The target is an Arc family DNA-binding protein from Acetobacteraceae, possibly a single domain of it. The site is a mostly helical surface with a short stretch of loop, and the binder is a helical minibinder of 63 residues.

Target sequence: MAREDSQFRIRLPAELKDALEEAAAASGSSFNAELTDRLSRSFWPRSETDPDRATEILDKKIRYLQQDYENAQFAIDAIIAAIPKIAAQDFVGAEIRSLLIGRLADLENEKKEIDKKLNLLDFRRSRGM

Starting binder: SDEQDERLERLGETDDEEERRELIAAFLESDDEIYVIAAIAALFDDPEERRRLLELVAEREAQ

Predicted structure:
Amino acid sequence: MAREDSQFRIRLPAELKDALEEAAAASGSSFNAELTDRLSRSFWPRSETDPDRATEILDKKIRYLQQDYENAQFAIDAIIAAIPKIAAQDFVGAEIRSLLIGRLADLENEKKEIDKKLNLLDFRRSRGM
Amino acid sequence: SDEQDERLERLGETDDEEERRELIAAFLESDDEIYVIAAIAALFDDPEERRRLLELVAEREAQ
Repeated sequence: MAREDSQFRIRLPAELKDALEEAAAASGSSFNAELTDRLSRSFWPRSETDPDRATEILDKKIRYLQQDYENAQFAIDAIIAAIPKIAAQDFVGAEIRSLLIGRLADLENEKKEIDKKLNLLDFRRSRGM
Repeated sequence: SDEQDERLERLGETDDEEERRELIAAFLESDDEIYVIAAIAALFDDPEERRRLLELVAEREAQ
């Protein structure tokens, strides 16, 4: 299902990007899910009391968060594979490895935050919310 | 090499996540540390950290 969606890059004014990030965080959704939902409502307005629409929105949010998790895992695996290839006998090599280790920690934290959001959305879905 | 430099440029331009992942995976198999580090720089969201990585690579190559 997610593999059928188009992928492309767009530029957003910083203020708009920040607003979307804040809205996504508040609703427990990914940036893509929040953007897609708002764009869809603009073109195809629907009643939010429609149970089928509410389920569709939750399923889409979950799908995009799962994709974010997969992307973070790919980056973690790539960095782990790269660290042994960095010569570390000097200050420059040690600094490079230090940056990679720091990024690994950030990515692991990102995965934990995504897991928290997924658990909340799965709980809401099971309650029909 | 000219081929690897073209692939680096493509990595920076691509909108296709599958192509991006394939390019990163290919560079990680390189024996040349420069291409390995360039590939992982693409995995840093913070432009300042990405720039710092590339600066460190340039310092090593100047030795």

All structures and binding effects here are computed predictions, not measurements. Each candidate is compared with the parent, the best design so far. Substituted residues belong to the binder, and the residues they contact belong to the target.

## Candidate 1

Problem: Do aspartate in place of Gly12 and lysine in place of Arg21 mature affinity?

Solution: Yes, predicted affinity rises, and this becomes the parent. Lys21, like arginine, hydrogen-bonds to Asn71 and lies against Phe74. Neither residue at position 12 steadily touches the target, so contacts do not explain the gain.

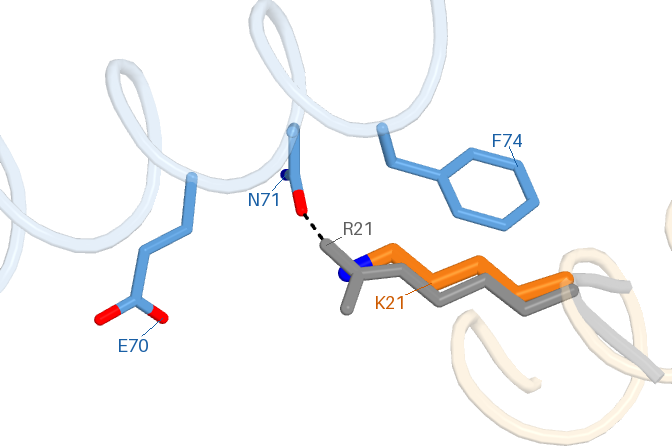
Lysine (orange) in place of Arg21 (gray), with target Glu70, Asn71 and Phe74 (blue). The close-ups each come from a single predicted structure, whose polar contacts are dashed; only those that persist from model to model count as bonds in the text.

## Candidate 2

Problem: With asparagine in place of Leu43, does binding go down?

Solution: Yes, predicted binding drops sharply. Asparagine keeps leucine's contact with Ala75 and its backbone hydrogen bond to Arg103. A polar amide is probably costly to bury against this nonpolar patch.

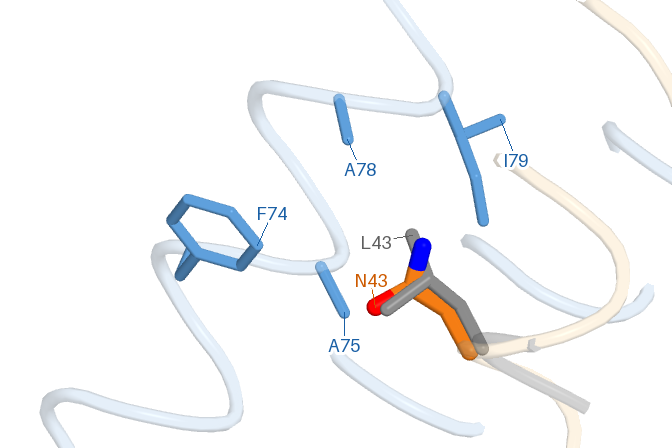
Asparagine in place of Leu43, near target Ala75, Ala78 and Ile79.

## Candidate 3

Problem: Does histidine in place of Phe44 improve or worsen binding?

Solution: It greatly worsens predicted binding. From its loop, phenylalanine covers Leu99, Leu100 and Arg103; histidine reaches only Arg103, and binder Leu43 loses its hydrogen bond. The smaller, more polar ring may suit this greasy surface poorly.

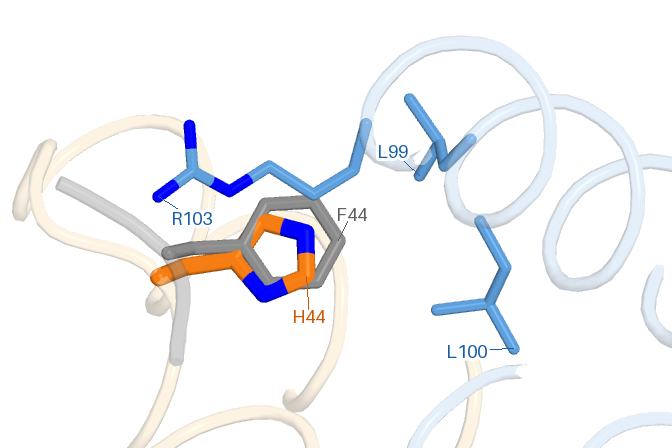
Histidine in place of Phe44, with target Leu99, Leu100 and Arg103.

## Candidate 4

Problem: How does glycine in place of Leu43 change binding?

Solution: It severely erodes modelled binding. The backbone bond to Arg103 survives, but the packing against Ala75 goes. Glycine probably leaves a gap and may also loosen the binder's third helix.

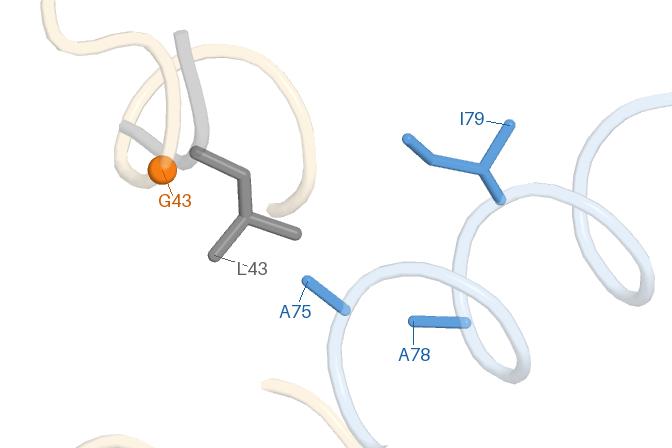
Glycine in place of Leu43, near target Ala75, Ala78 and Ile79.

## Candidate 5

Problem: Sort aspartate in place of Glu18, with methionine in place of both Leu43 and Leu53: stronger, weaker or no change?

Solution: Weaker, by prediction. Met43 keeps Ala75 and adds Ala78, while Met53 trades Ile96 and Leu99 for Leu100. Position 18 has no lasting contact. Flexible methionines may fit less snugly, but no substitution is isolated.

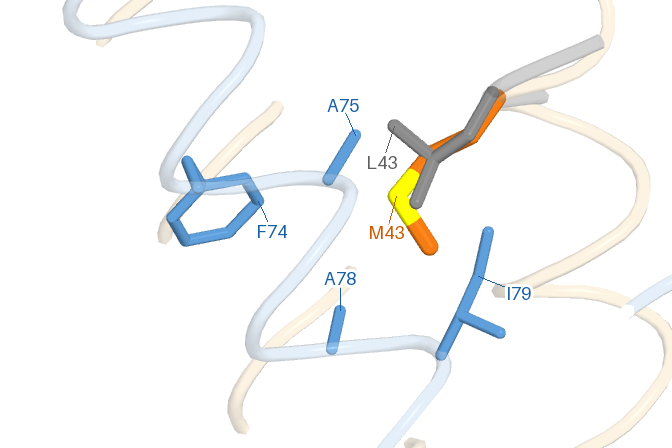
Methionine in place of Leu43, near target Ala75, Ala78 and Ile79.

## Candidate 6

Problem: How do valine in place of Ile24, tyrosine in place of Phe44 and aspartate in place of Gln63 stack up against the parent?

Solution: Roughly level in predicted binding, so the parent stays. Val24 still meets Phe74, and position 63 remains free. Tyr44 keeps only Arg103, which loses its bonds to binder Leu43 and Asp45. Histidine also gave up the target's leucines, so contacts alone cannot explain this tolerance; tyrosine's larger ring may help.

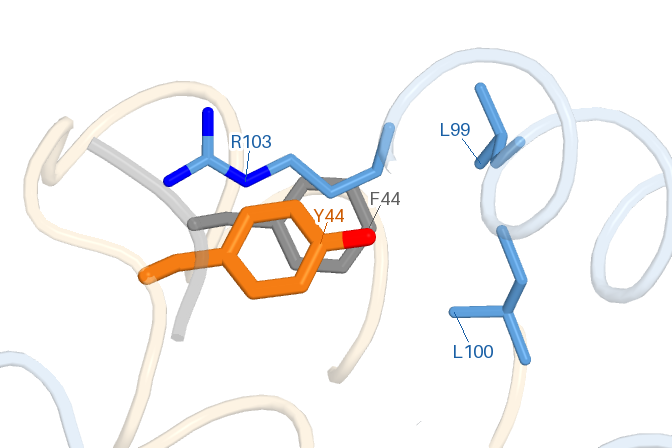
Tyrosine in place of Phe44, with target Leu99, Leu100 and Arg103.

## Candidate 7

Problem: Would leucine in place of Lys21 and glutamate in place of Phe44 count as affinity-maturing?

Solution: No, predicted affinity falls steeply, and the binder cannot be placed reliably. Leucine cannot make lysine's hydrogen bond to Asn71, and glutamate puts charge where a ring covered Leu99 and Leu100. Either could be responsible.

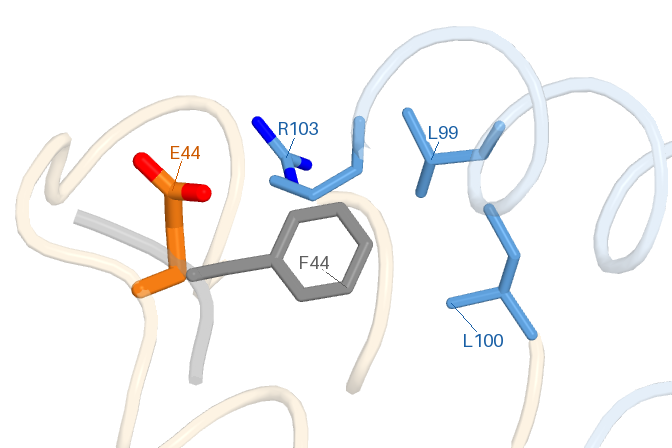
Glutamate in place of Phe44, with target Leu99, Leu100 and Arg103.

## Candidate 8

Problem: If I introduce alanine in place of Arg10, proline in place of Glu17 and serine in place of Leu43, does binding fall?

Solution: Yes, it is predicted to fall a long way. Position 10 stays out of contact, and Pro17 still meets Gln7. Ser43 loses Ala75 and only grazes Arg103, while binder Phe44 slips off Leu99. Given the asparagine and glycine results, small, polar serine is the likeliest cause.

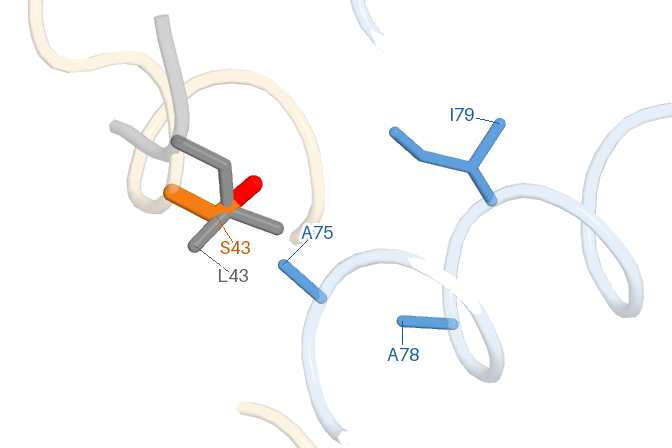
Serine in place of Leu43, near target Ala75, Ala78 and Ile79.

## Candidate 9

Problem: Do alanine in place of Lys21 and methionine in place of Leu56 help or hurt binding?

Solution: They hurt predicted binding badly. Ala21 reaches neither Asn71 nor Phe74. Met56 keeps Glu95 and Ile96 but loses Val92, and binder Arg52 lets go of Glu95 and Leu99. Both substitutions shed contacts, so either may contribute.

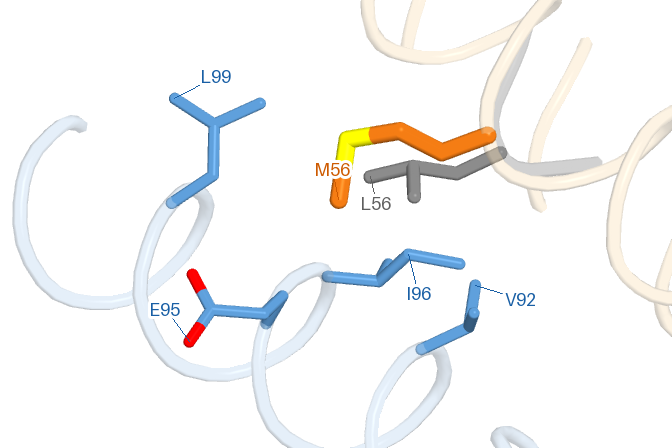
Methionine in place of Leu56, with target Val92, Glu95, Ile96 and Leu99.

## Candidate 10

Problem: Briefly, what does arginine in place of Gln63 do to binding?

Solution: It leaves computed binding about as is, and is not kept. Neither side chain at this last position holds onto the target, which probably explains why added charge matters little.

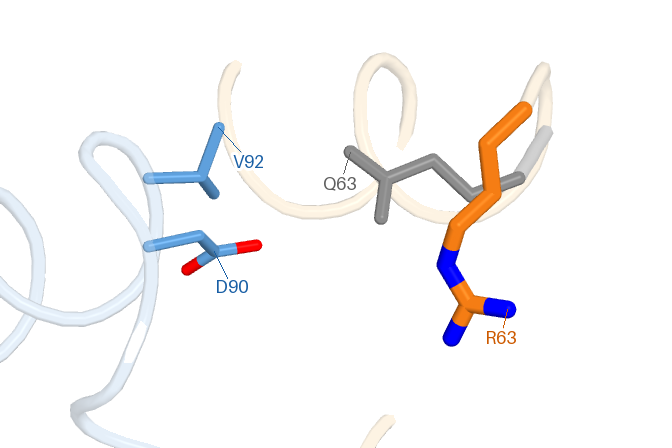
Arginine in place of Gln63, with target Asp90 and Val92.

## Candidate 11

Problem: Which bin takes serine in place of Ala41: stronger, weaker or no change?

Solution: Stronger, as modelled, making this the parent. Neither residue steadily contacts the target, but binder Ser30 gains a backbone hydrogen bond to Lys85. The effect may be indirect, through how the third helix sits.

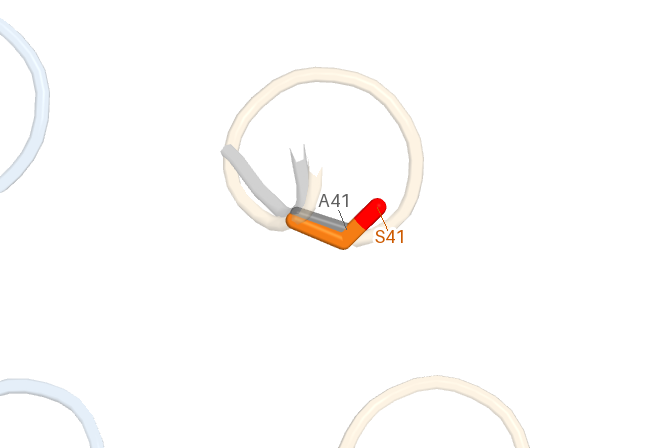
Serine in place of Ala41, with no target residue close enough to draw.

## Candidate 12

Problem: How does asparagine in place of Gln63 compare with the parent?

Solution: About level in predicted binding, so the parent stands. Glutamine only brushes Asp90, and the shorter asparagine makes no lasting contact, so little seems to be lost.

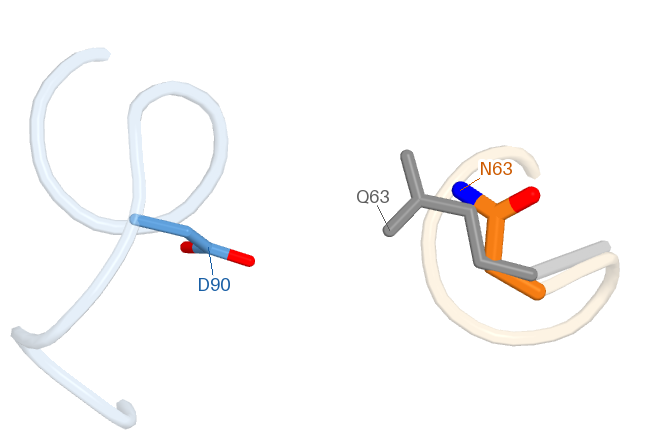
Asparagine in place of Gln63, with target Asp90.

## Candidate 13

Problem: Are tyrosine in place of Leu11 and valine in place of Leu53 affinity-maturing?

Solution: No, they heavily erode predicted affinity. Position 11 loses only a faint touch on Arg9. Leu53 rests on Ile96, Leu99 and Leu100, whereas valine scarcely reaches Leu99. Valine is probably too short for this hydrophobic patch, though it is not tested alone.

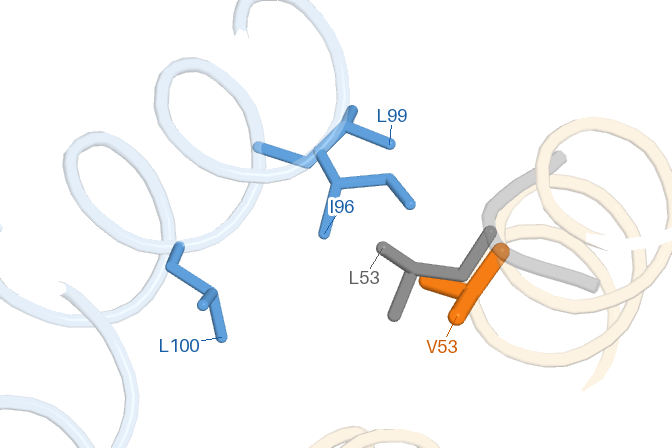
Valine in place of Leu53, with target Ile96, Leu99 and Leu100.

## Candidate 14

Problem: With methionine in place of Ala38, threonine in place of Val57 and lysine in place of Arg60, does binding drop?

Solution: No, predicted binding goes up, and all three carry forward. Position 38 stays out of contact, and position 57 still just grazes Ile96. Lys60 keeps arginine's hydrogen bond to the Ala87 backbone, gives up the Asp90 salt bridge and Ala87 packing, and lies against Val92 and Ile96. Its hydrocarbon stem may suit that surface, but the credit cannot be separated.

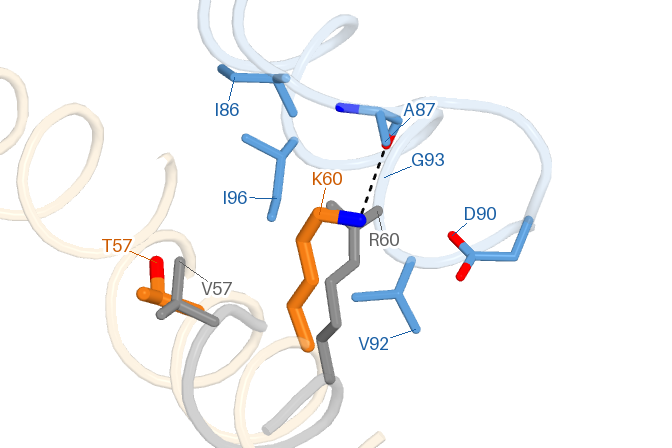
Lysine in place of Arg60 and threonine in place of Val57, near target Ala87, Asp90, Val92 and Ile96.

## Candidate 15

Problem: Is binding improved or worsened by tryptophan in place of Leu28, aspartate in place of Glu33 and isoleucine in place of Leu56?

Solution: Much worsened, in the prediction. Trp28 keeps Ala78 and the backbone bond to Lys85 but swaps Ala82 for Phe74, perhaps too bulky for leucine's seat. Asp33 still bonds to the Ala87 backbone, while binder Lys60 no longer does. Ile56 loses Val92. No single cause is established.

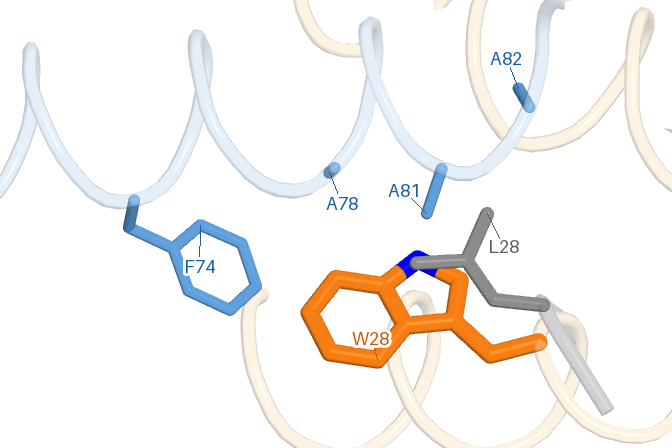
Tryptophan in place of Leu28, with target Phe74, Ala78 and Ala82.

## Candidate 16

Problem: What happens to binding with tyrosine in place of Ser30, leucine in place of Ile40 and isoleucine in place of Leu56?

Solution: Modelled binding erodes. Tyr30 and binder Leu28 lose their backbone bonds to Lys85, which pairs with binder Asp31 instead. Leu40 keeps Ala78, Ile79 and Ala82 and adds Leu100, but Ile56 retains only Ile96. The losses seem to outweigh the gains.

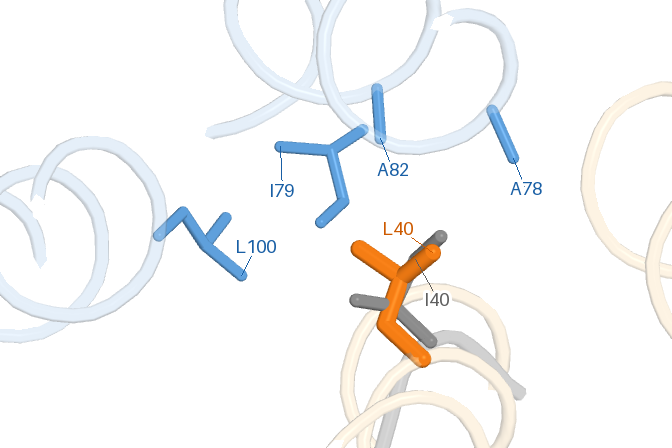
Leucine in place of Ile40, with target Ala78, Ile79, Ala82 and Leu100.

## The resulting design

Candidate 14 is the best overall, carrying Asp12, Lys21, Met38, Ser41, Thr57 and Lys60. It is predicted to bind far better than the start, with a confidently modelled interface.

Final binder: SDEQDERLERLDETDDEEERKELIAAFLESDDEIYVIMAISALFDDPEERRRLLELTAEKEAQ

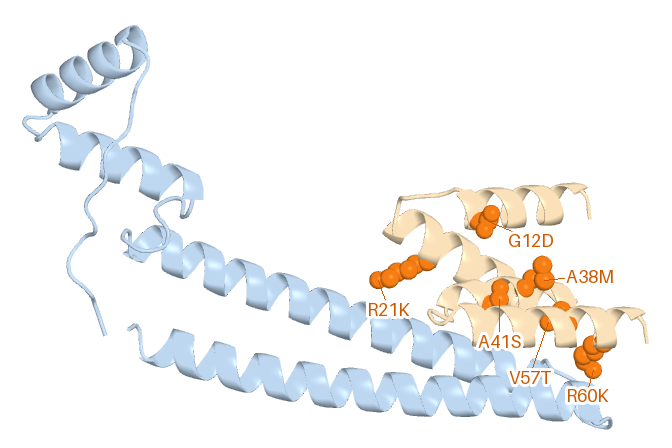
The final complex, with the target pale blue, the binder pale orange and the changed side chains as orange spheres.

## What this target wants

The predictions favor a hydrophobic center. Binder Leu43 sits on target Ala75, and a large aromatic ring at binder position 44 sits by Arg103, with phenylalanine also covering Leu99 and Leu100. Binder Leu28 and Ile40 cover the target's Ala78 and Ala82, while Leu53 and Leu56 cover the stretch from Val92 to Leu99, although these four are only varied in combination.

At the edges, the favored designs have binder lysines at 21 and 60, which hydrogen-bond to target Asn71 and Ala87 while resting on nonpolar neighbors. Binder position 63 tolerates varied polar residues.

The clearest things to avoid are glycine or polar side chains at binder position 43 and histidine at 44. Less certainly, the predictions disfavor glutamate at 44, nonpolar residues at 21, bulk at 28, and replacing leucine at 53 or 56.